# Reshaping a minibinder against a Uma2 family endonuclease

The surface this binder covers has three parts: a helix bearing leucines and a glutamate, an adjoining loop with two phenylalanines, and a strand whose backbone is open to hydrogen bonding. It belongs to a Uma2 family endonuclease from unclassified Sorangiineae. The 69-residue minibinder meets it with its second and third helices and the loop between them.

Target sequence: MARAPVLHDAVRRIRRVEYELLVEAGFFSHERVELLYGTIVCMSPKGPAHETAIAILTERLILRIRHEASVRVQSGFAASDGSEPEPDIAVVPRNDHRTAHPDKAFFLIEVADSSLLTDRTTKAQLYAECGVPEYWVVNVRDGIVEVHTEIVAGAYTRVQPYRPGSIVRPAAFPDVEIAVSDIL

Starting binder: RRPTPRERLQELIRVLEYALDSGDGDPRDAIRAFQDFLRQMASSRYRPISDPEFQDDLARLARLMMRLR

Folding the sequences together gives this model.
Amino acid sequence: MARAPVLHDAVRRIRRVEYELLVEAGFFSHERVELLYGTIVCMSPKGPAHETAIAILTERLILRIRHEASVRVQSGFAASDGSEPEPDIAVVPRNDHRTAHPDKAFFLIEVADSSLLTDRTTKAQLYAECGVPEYWVVNVRDGIVEVHTEIVAGAYTRVQPYRPGSIVRPAAFPDVEIAVSDIL
Amino acid sequence: RRPTPRERLQELIRVLEYALDSGDGDPRDAIRAFQDFLRQMASSRYRPISDPEFQDDLARLARLMMRLR
């Protein structure tokens, strides 16, 4: 029955509301951080390929989705009581998020260069557990968009690769076509 | 360099606990001093946020700060 290993004075998990209070108090104003499974993680610096992929994706998604959803960029996502990641792109239902981050998304995108292992493992597990039905890992190193879908028992069970020359479409917005060659 | 970042955080926790128990003092000066300490540490190679024990103490601090509301 023991799910969480407790080895000694185990690291106490930070709750999302506690993390948000520290953020509001300015404790991380000099660092880029996110909360993953109760642990505050510093974000790595971004390179031009990473930033360019985000910029192109953001433009294409906004122009195509228009008012059907909100496209949020590098903004907090209220994934669970113990996690508040900062996905590169989150396409969420329209709502007033001035007092609370969204906790639902049609799909999320992480653009990966130096963070590929985390994006494929920790982040994929996190997003599947909180019920995000579609998750893209845009691998700028290898030139592949990896689309994770089909959640069973808290895990994505299907991963579909898309390479330059093909078109990727978010399931929730099938009229939106993203040519992989435009972002990679 | 006598106190570690964790020791400074633990001192803040003690100050806030005293303020909550006694009703005396203004804990905002102590919080501000620790914020200034963290800003000074941002220019160094030492990253206390990466230390799991430091994060555990941050969680305790946050709970105390919620009680001050």

All structures here are computed, and so is every effect on binding; none has been checked by experiment. Each trial makes one or two swaps in the baseline, the best design so far, and is compared with it.

## The second helix and the connecting loop

The first trial puts phenylalanine in place of the binder's Met41, which has no lasting contact with the target. The swap is predicted to boost binding and enters the baseline. The new ring only grazes target Phe27, but binder Phe37 now rests on that residue too, and binder Phe34 reaches target Ala25. Some contacts elsewhere are lost, so better organized aromatic packing may outweigh them.

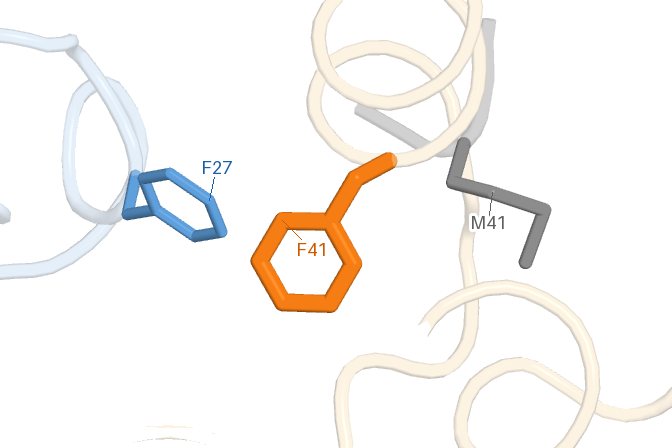
Phenylalanine (orange) in place of Met41 (gray), with target Phe27 (blue) and the old binder overlaid on the new pose. Dashes in these pictures mark polar contacts in a single prediction; the text follows the consensus of the predictions, so the two can differ.

Next comes tryptophan in place of binder Phe34, which lies against target Ala25 and Phe27. This design is predicted to bind far more weakly and is dropped. Tryptophan merely brushes both residues, and binder Leu58 loses target Phe28. The larger ring probably fits the space poorly.

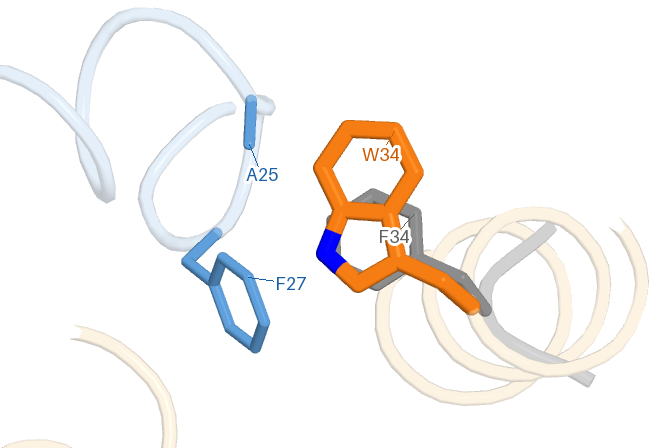
Tryptophan in place of Phe34, with target Ala25 and Phe27.

In the binder's loop, Arg47 lies along target His30 and forms a salt bridge with Glu31. With glutamate in its place, the design is less likely to bind, by the model, so arginine stays. The bridge disappears and only faint contact with Glu31 remains, as expected if the two acids repel.

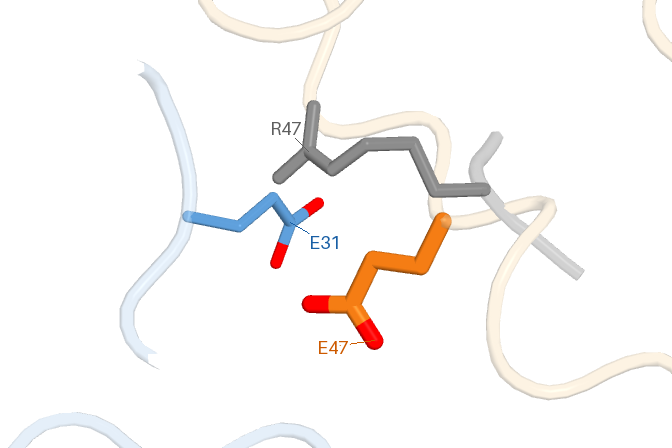
Glutamate in place of Arg47 near target Glu31, with the old binder overlaid on the new pose.

A paired trial puts tyrosine in place of both Phe34, the partner of target Ala25 and Phe27, and Ala42, whose backbone hydrogen-bonds to target His30. The pair is predicted to diminish binding and is set aside. Tyr34 keeps Phe27 but loses Ala25, Tyr42 leans on His30, and the Arg47 salt bridge breaks. Either tyrosine could be responsible.

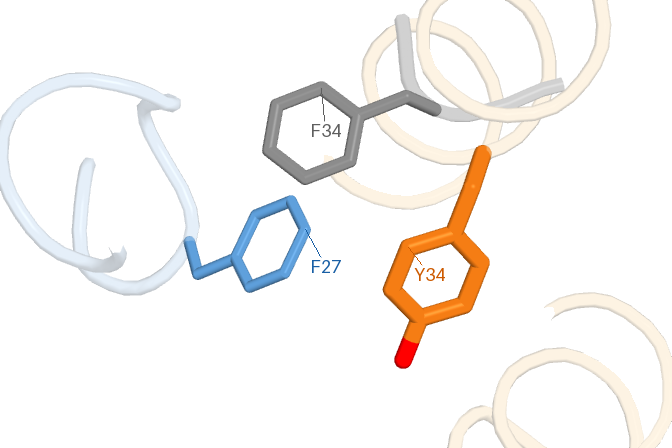
Tyrosine in place of Phe34 near target Phe27, with the old binder overlaid on the new pose.

## The third helix and its approach

Leucine goes in place of binder Met66, which touches target Leu21. Predicted binding weakens, and methionine stays. Leucine touches the same residue, so the contacts do not explain the result.

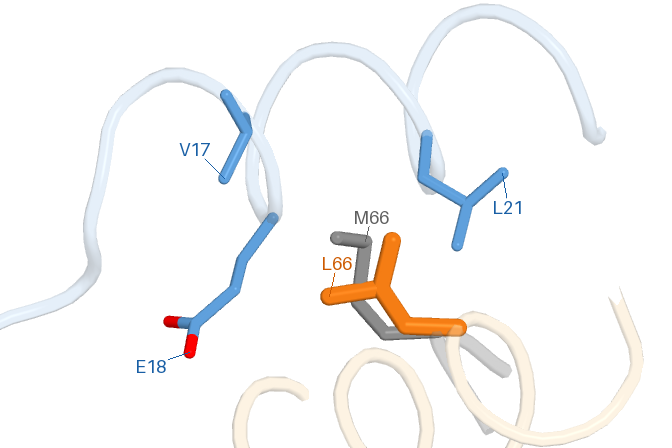
Leucine in place of Met66, with target Val17, Glu18 and Leu21.

Binder Arg63 sits against target Arg12, another positive charge. Glutamate in its place leaves predicted binding about the same and is not adopted. It makes only glancing contact with target Arg12 and Glu18. Between these opposite charges, reversing the sign may simply trade one repulsion for another.

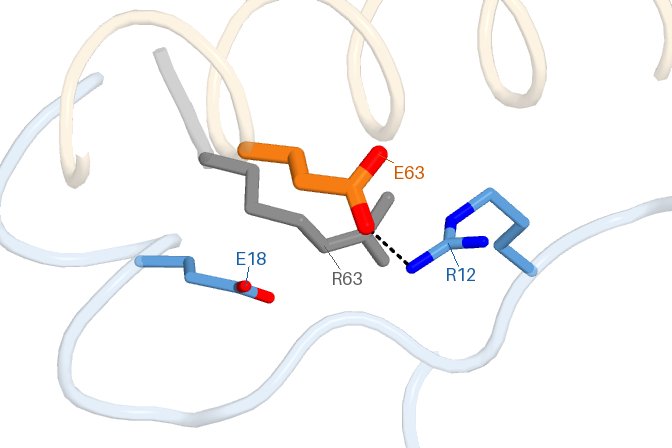
Glutamate in place of Arg63, with target Arg12 and Glu18.

The next trial has proline in place of binder Ser50 and aspartate in place of Glu53, residues that graze target Cys42 and Arg3, respectively. By the model, the result is less likely to bind, and the baseline stands. Pro50 brushes target Ile40, and Asp53 has no regular partner. A few contacts form elsewhere, but the Arg47 salt bridge and some packing by Phe34 and Phe37 vanish. Proline may reshape the loop, though its effect is not isolated.

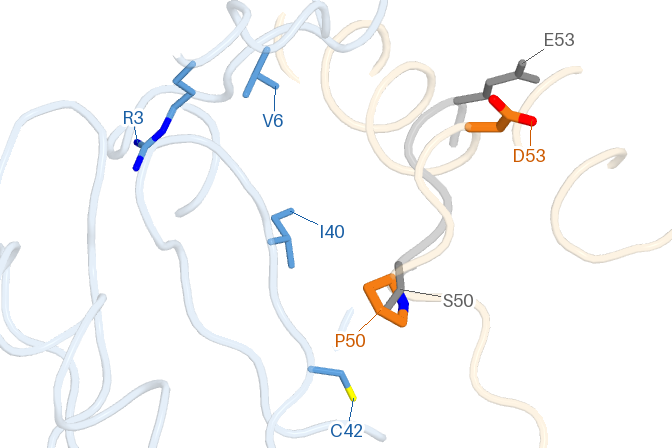
Proline in place of Ser50 and aspartate in place of Glu53, with target Arg3, Val6, Ile40 and Cys42.

## Across the face of both helices

Alanine is tried in place of Leu38, a second-helix residue resting on target Phe27. The design is predicted to bind far more tightly and becomes the baseline. Ala38 touches both Phe27 and Ala25, while binder Phe34 gains target Leu21 and binder Arg63 shifts from target Arg12 toward Glu18. The smaller side chain probably lets the helix settle closer: a residue can make contact and still hold its neighbors away.

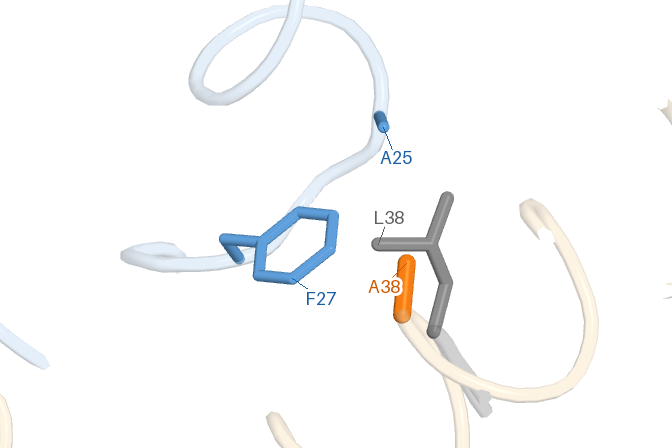
Alanine in place of Leu38 near target Ala25 and Phe27, with the old binder overlaid on the new pose.

Alanine in place of binder Ser50, which skims target Cys42, comes with leucine in place of Asp56, which touches target Val11. The design is about as likely to bind, by the model, and neither swap is kept. Ala50 has no stable contact, and Leu56 lies against target Arg12, perhaps an even exchange.

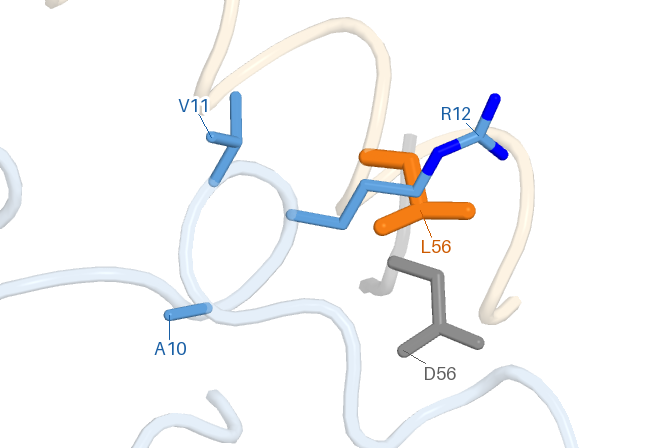
Leucine in place of Asp56, with target Ala10, Val11 and Arg12.

Another pair puts glutamine in place of Ile31, now without a regular target partner, and glycine in place of Ala59, which brushes target Ile14. Together they are predicted to boost binding, and both are carried forward. Their own contacts are unchanged, but binder Asp56 gains target Ala10 and a hydrogen bond to the backbone of Arg12. A small shift of the third helix could account for this, though neither swap can be credited alone.

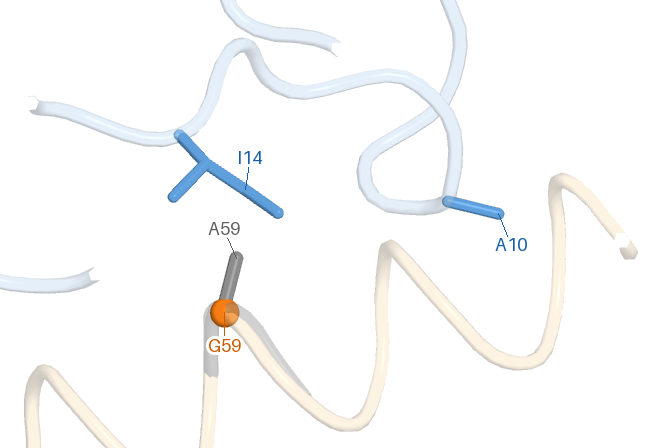
Glycine in place of Ala59, with target Ala10 and Ile14.

## Around the target's strand and loops

Binder Gln55 lies against target Ile40 and hydrogen-bonds to its backbone. Leucine takes its place, alongside aspartate in place of Ser50, the light contact with target Cys42. The design is predicted to bind more weakly and is discarded. Leu55 meets target Phe28 instead, binder Ile49 loses that ring, and Asp50 finds no partner. Losing the hydrogen bond is a plausible cause, although the aspartate may contribute.

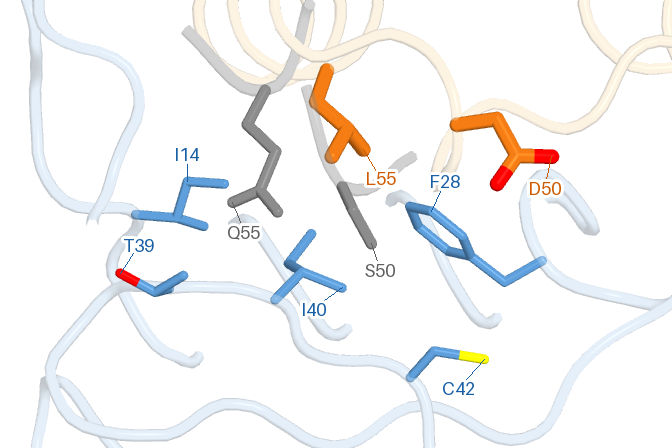
Leucine in place of Gln55 and aspartate in place of Ser50, with target Ile14, Phe28, Thr39, Ile40 and Cys42.

Lysine in place of Arg47, the partner of target His30 and Glu31, is combined with arginine in place of Pro52, which has no lasting target contact. Predicted binding hardly moves, and the baseline is retained. Lys47 preserves the Glu31 salt bridge, while Arg52 remains unengaged. Together with the glutamate trial, this suggests that positive charge is what matters at position 47.

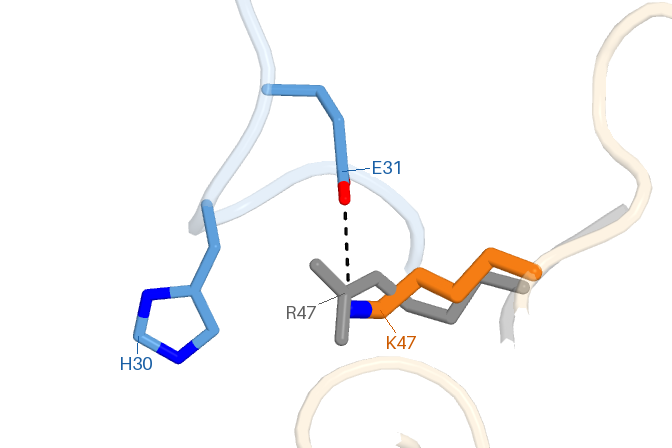
Lysine in place of Arg47, with target His30 and Glu31.

Arginine in place of Pro52 is then paired with alanine in place of first-helix Ser22; neither old residue holds a target contact. The model finds binding about equally likely, so both swaps are left out. Ala22 stays clear of the interface. Arg52 now meets target Arg12, where like charges may offset the added packing.

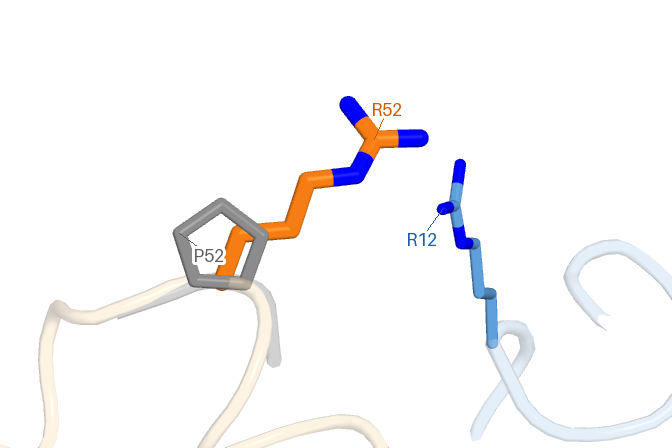
Arginine in place of Pro52, with target Arg12.

Tryptophan in place of Gln55 changes the partner of target Ile40 on its own. It is predicted to diminish binding sharply, and glutamine remains. The hydrogen bond is gone, the ring lies on target Phe28, and binder Ile49 loses target Phe28, Glu31 and Cys42. As with leucine, a polar anchor is removed, and the extra bulk probably dislodges the loop further.

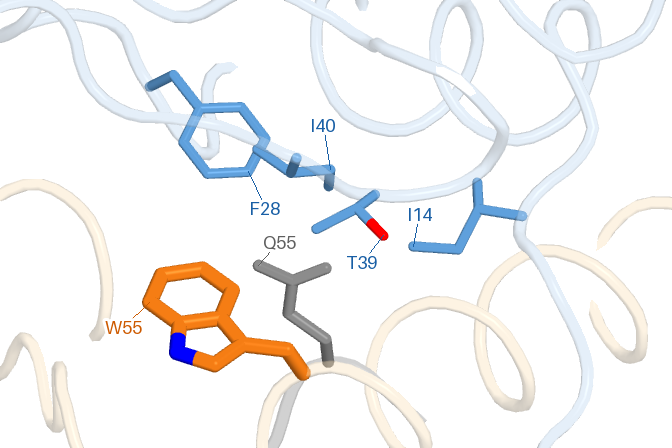
Tryptophan in place of Gln55, with target Ile14, Phe28, Thr39 and Ile40.

Now arginine goes in place of the unengaged binder Pro52 with no accompanying swap. Predicted binding is essentially unchanged, and proline stays. Arg52 makes no consistent contact, and binder Asp56 loses its links to target Ala10 and Arg12. Those links therefore seem dispensable, which casts doubt on them as the reason for the earlier gain.

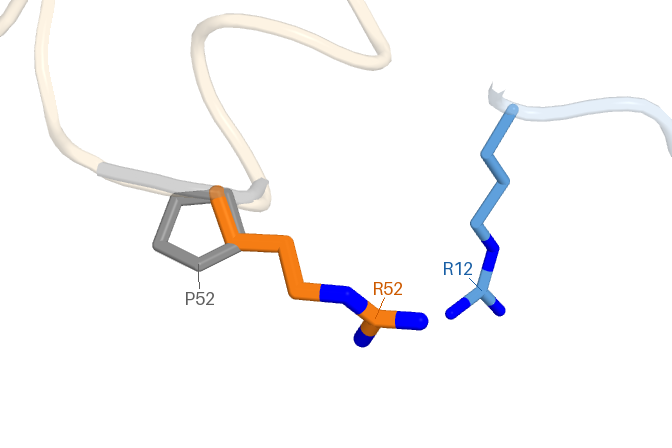
Arginine in place of Pro52 as a single swap, with target Arg12.

## Along the third helix

Tyrosine goes in place of Asp56, which contacts target Ala10, Val11 and Arg12, and leucine in place of Met66, which touches target Val17 and Leu21. The design is predicted to bind about as tightly and is not taken up. Tyr56 rests on Arg12 without aspartate's hydrogen bonds, and Leu66 adds target Glu18. Leucine alone weakened predicted binding earlier, so either tyrosine compensates or the newer baseline may tolerate it better.

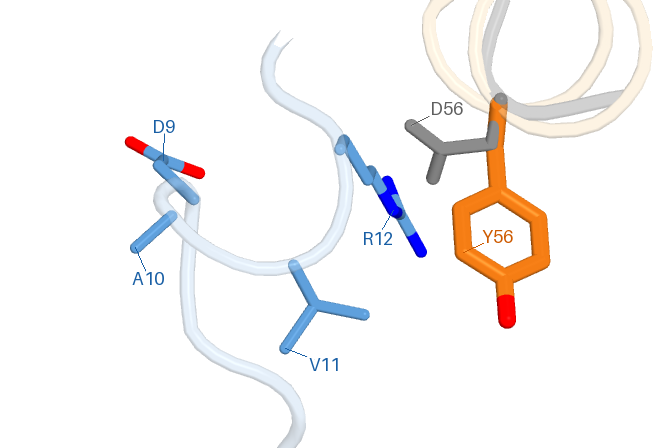
Tyrosine in place of Asp56, with target Asp9, Ala10, Val11 and Arg12.

Binder Leu61 lies against target Phe27. With arginine in its place, the design is far less likely to bind, by the model, and leucine is kept. Arg61 holds no contact with the target. The swap probably strips nonpolar cover from Phe27 while bringing a charge to an oily patch.

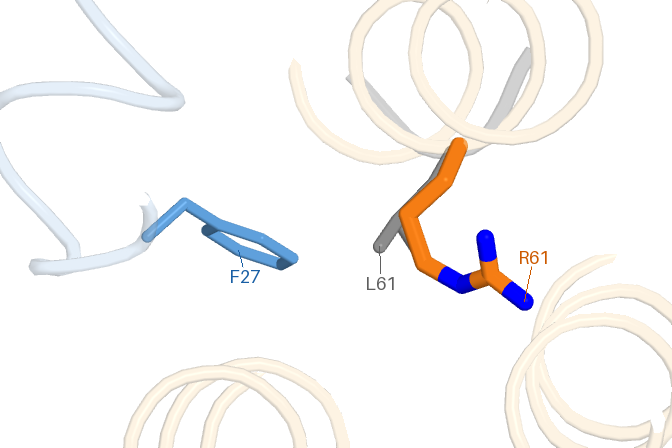
Arginine in place of Leu61, with target Phe27.

## The whole interface

The best design has glutamine in place of Ile31, alanine in place of Leu38, phenylalanine in place of Met41 and glycine in place of Ala59. It is predicted to bind far more tightly than the starting binder, and its interface is modeled with confidence.

Final binder: RRPTPRERLQELIRVLEYALDSGDGDPRDAQRAFQDFARQFASSRYRPISDPEFQDDLGRLARLMMRLR

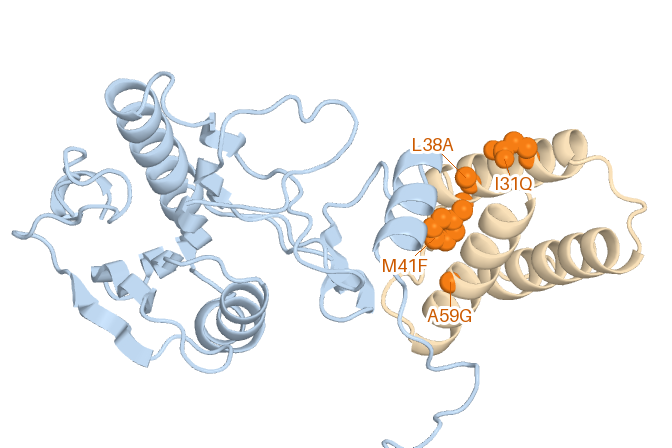
The final complex, with the target pale blue, the binder pale orange and side chains that differ from the start as orange spheres.

The predictions favor a close nonpolar enclosure for target Phe27, built from binder phenylalanines at 34, 37 and 41, leucines at 58 and 61, and a small alanine at 38. Beside it, binder Ala62, Met65 and Met66 cover the target helix around Leu21 and Leu22, while binder Ile49 sits against target Phe28 and Cys42. They also favor two polar anchors: a positive side chain at 47 for target Glu31, and glutamine at 55 for the backbone of target Ile40. Binder positions 52, 56 and 63 appear more forgiving.

The changes to avoid, by the model, are extra bulk at 34 or 38, an acid at 47, a hydrophobic replacement at 55, and a charged residue such as arginine at 61.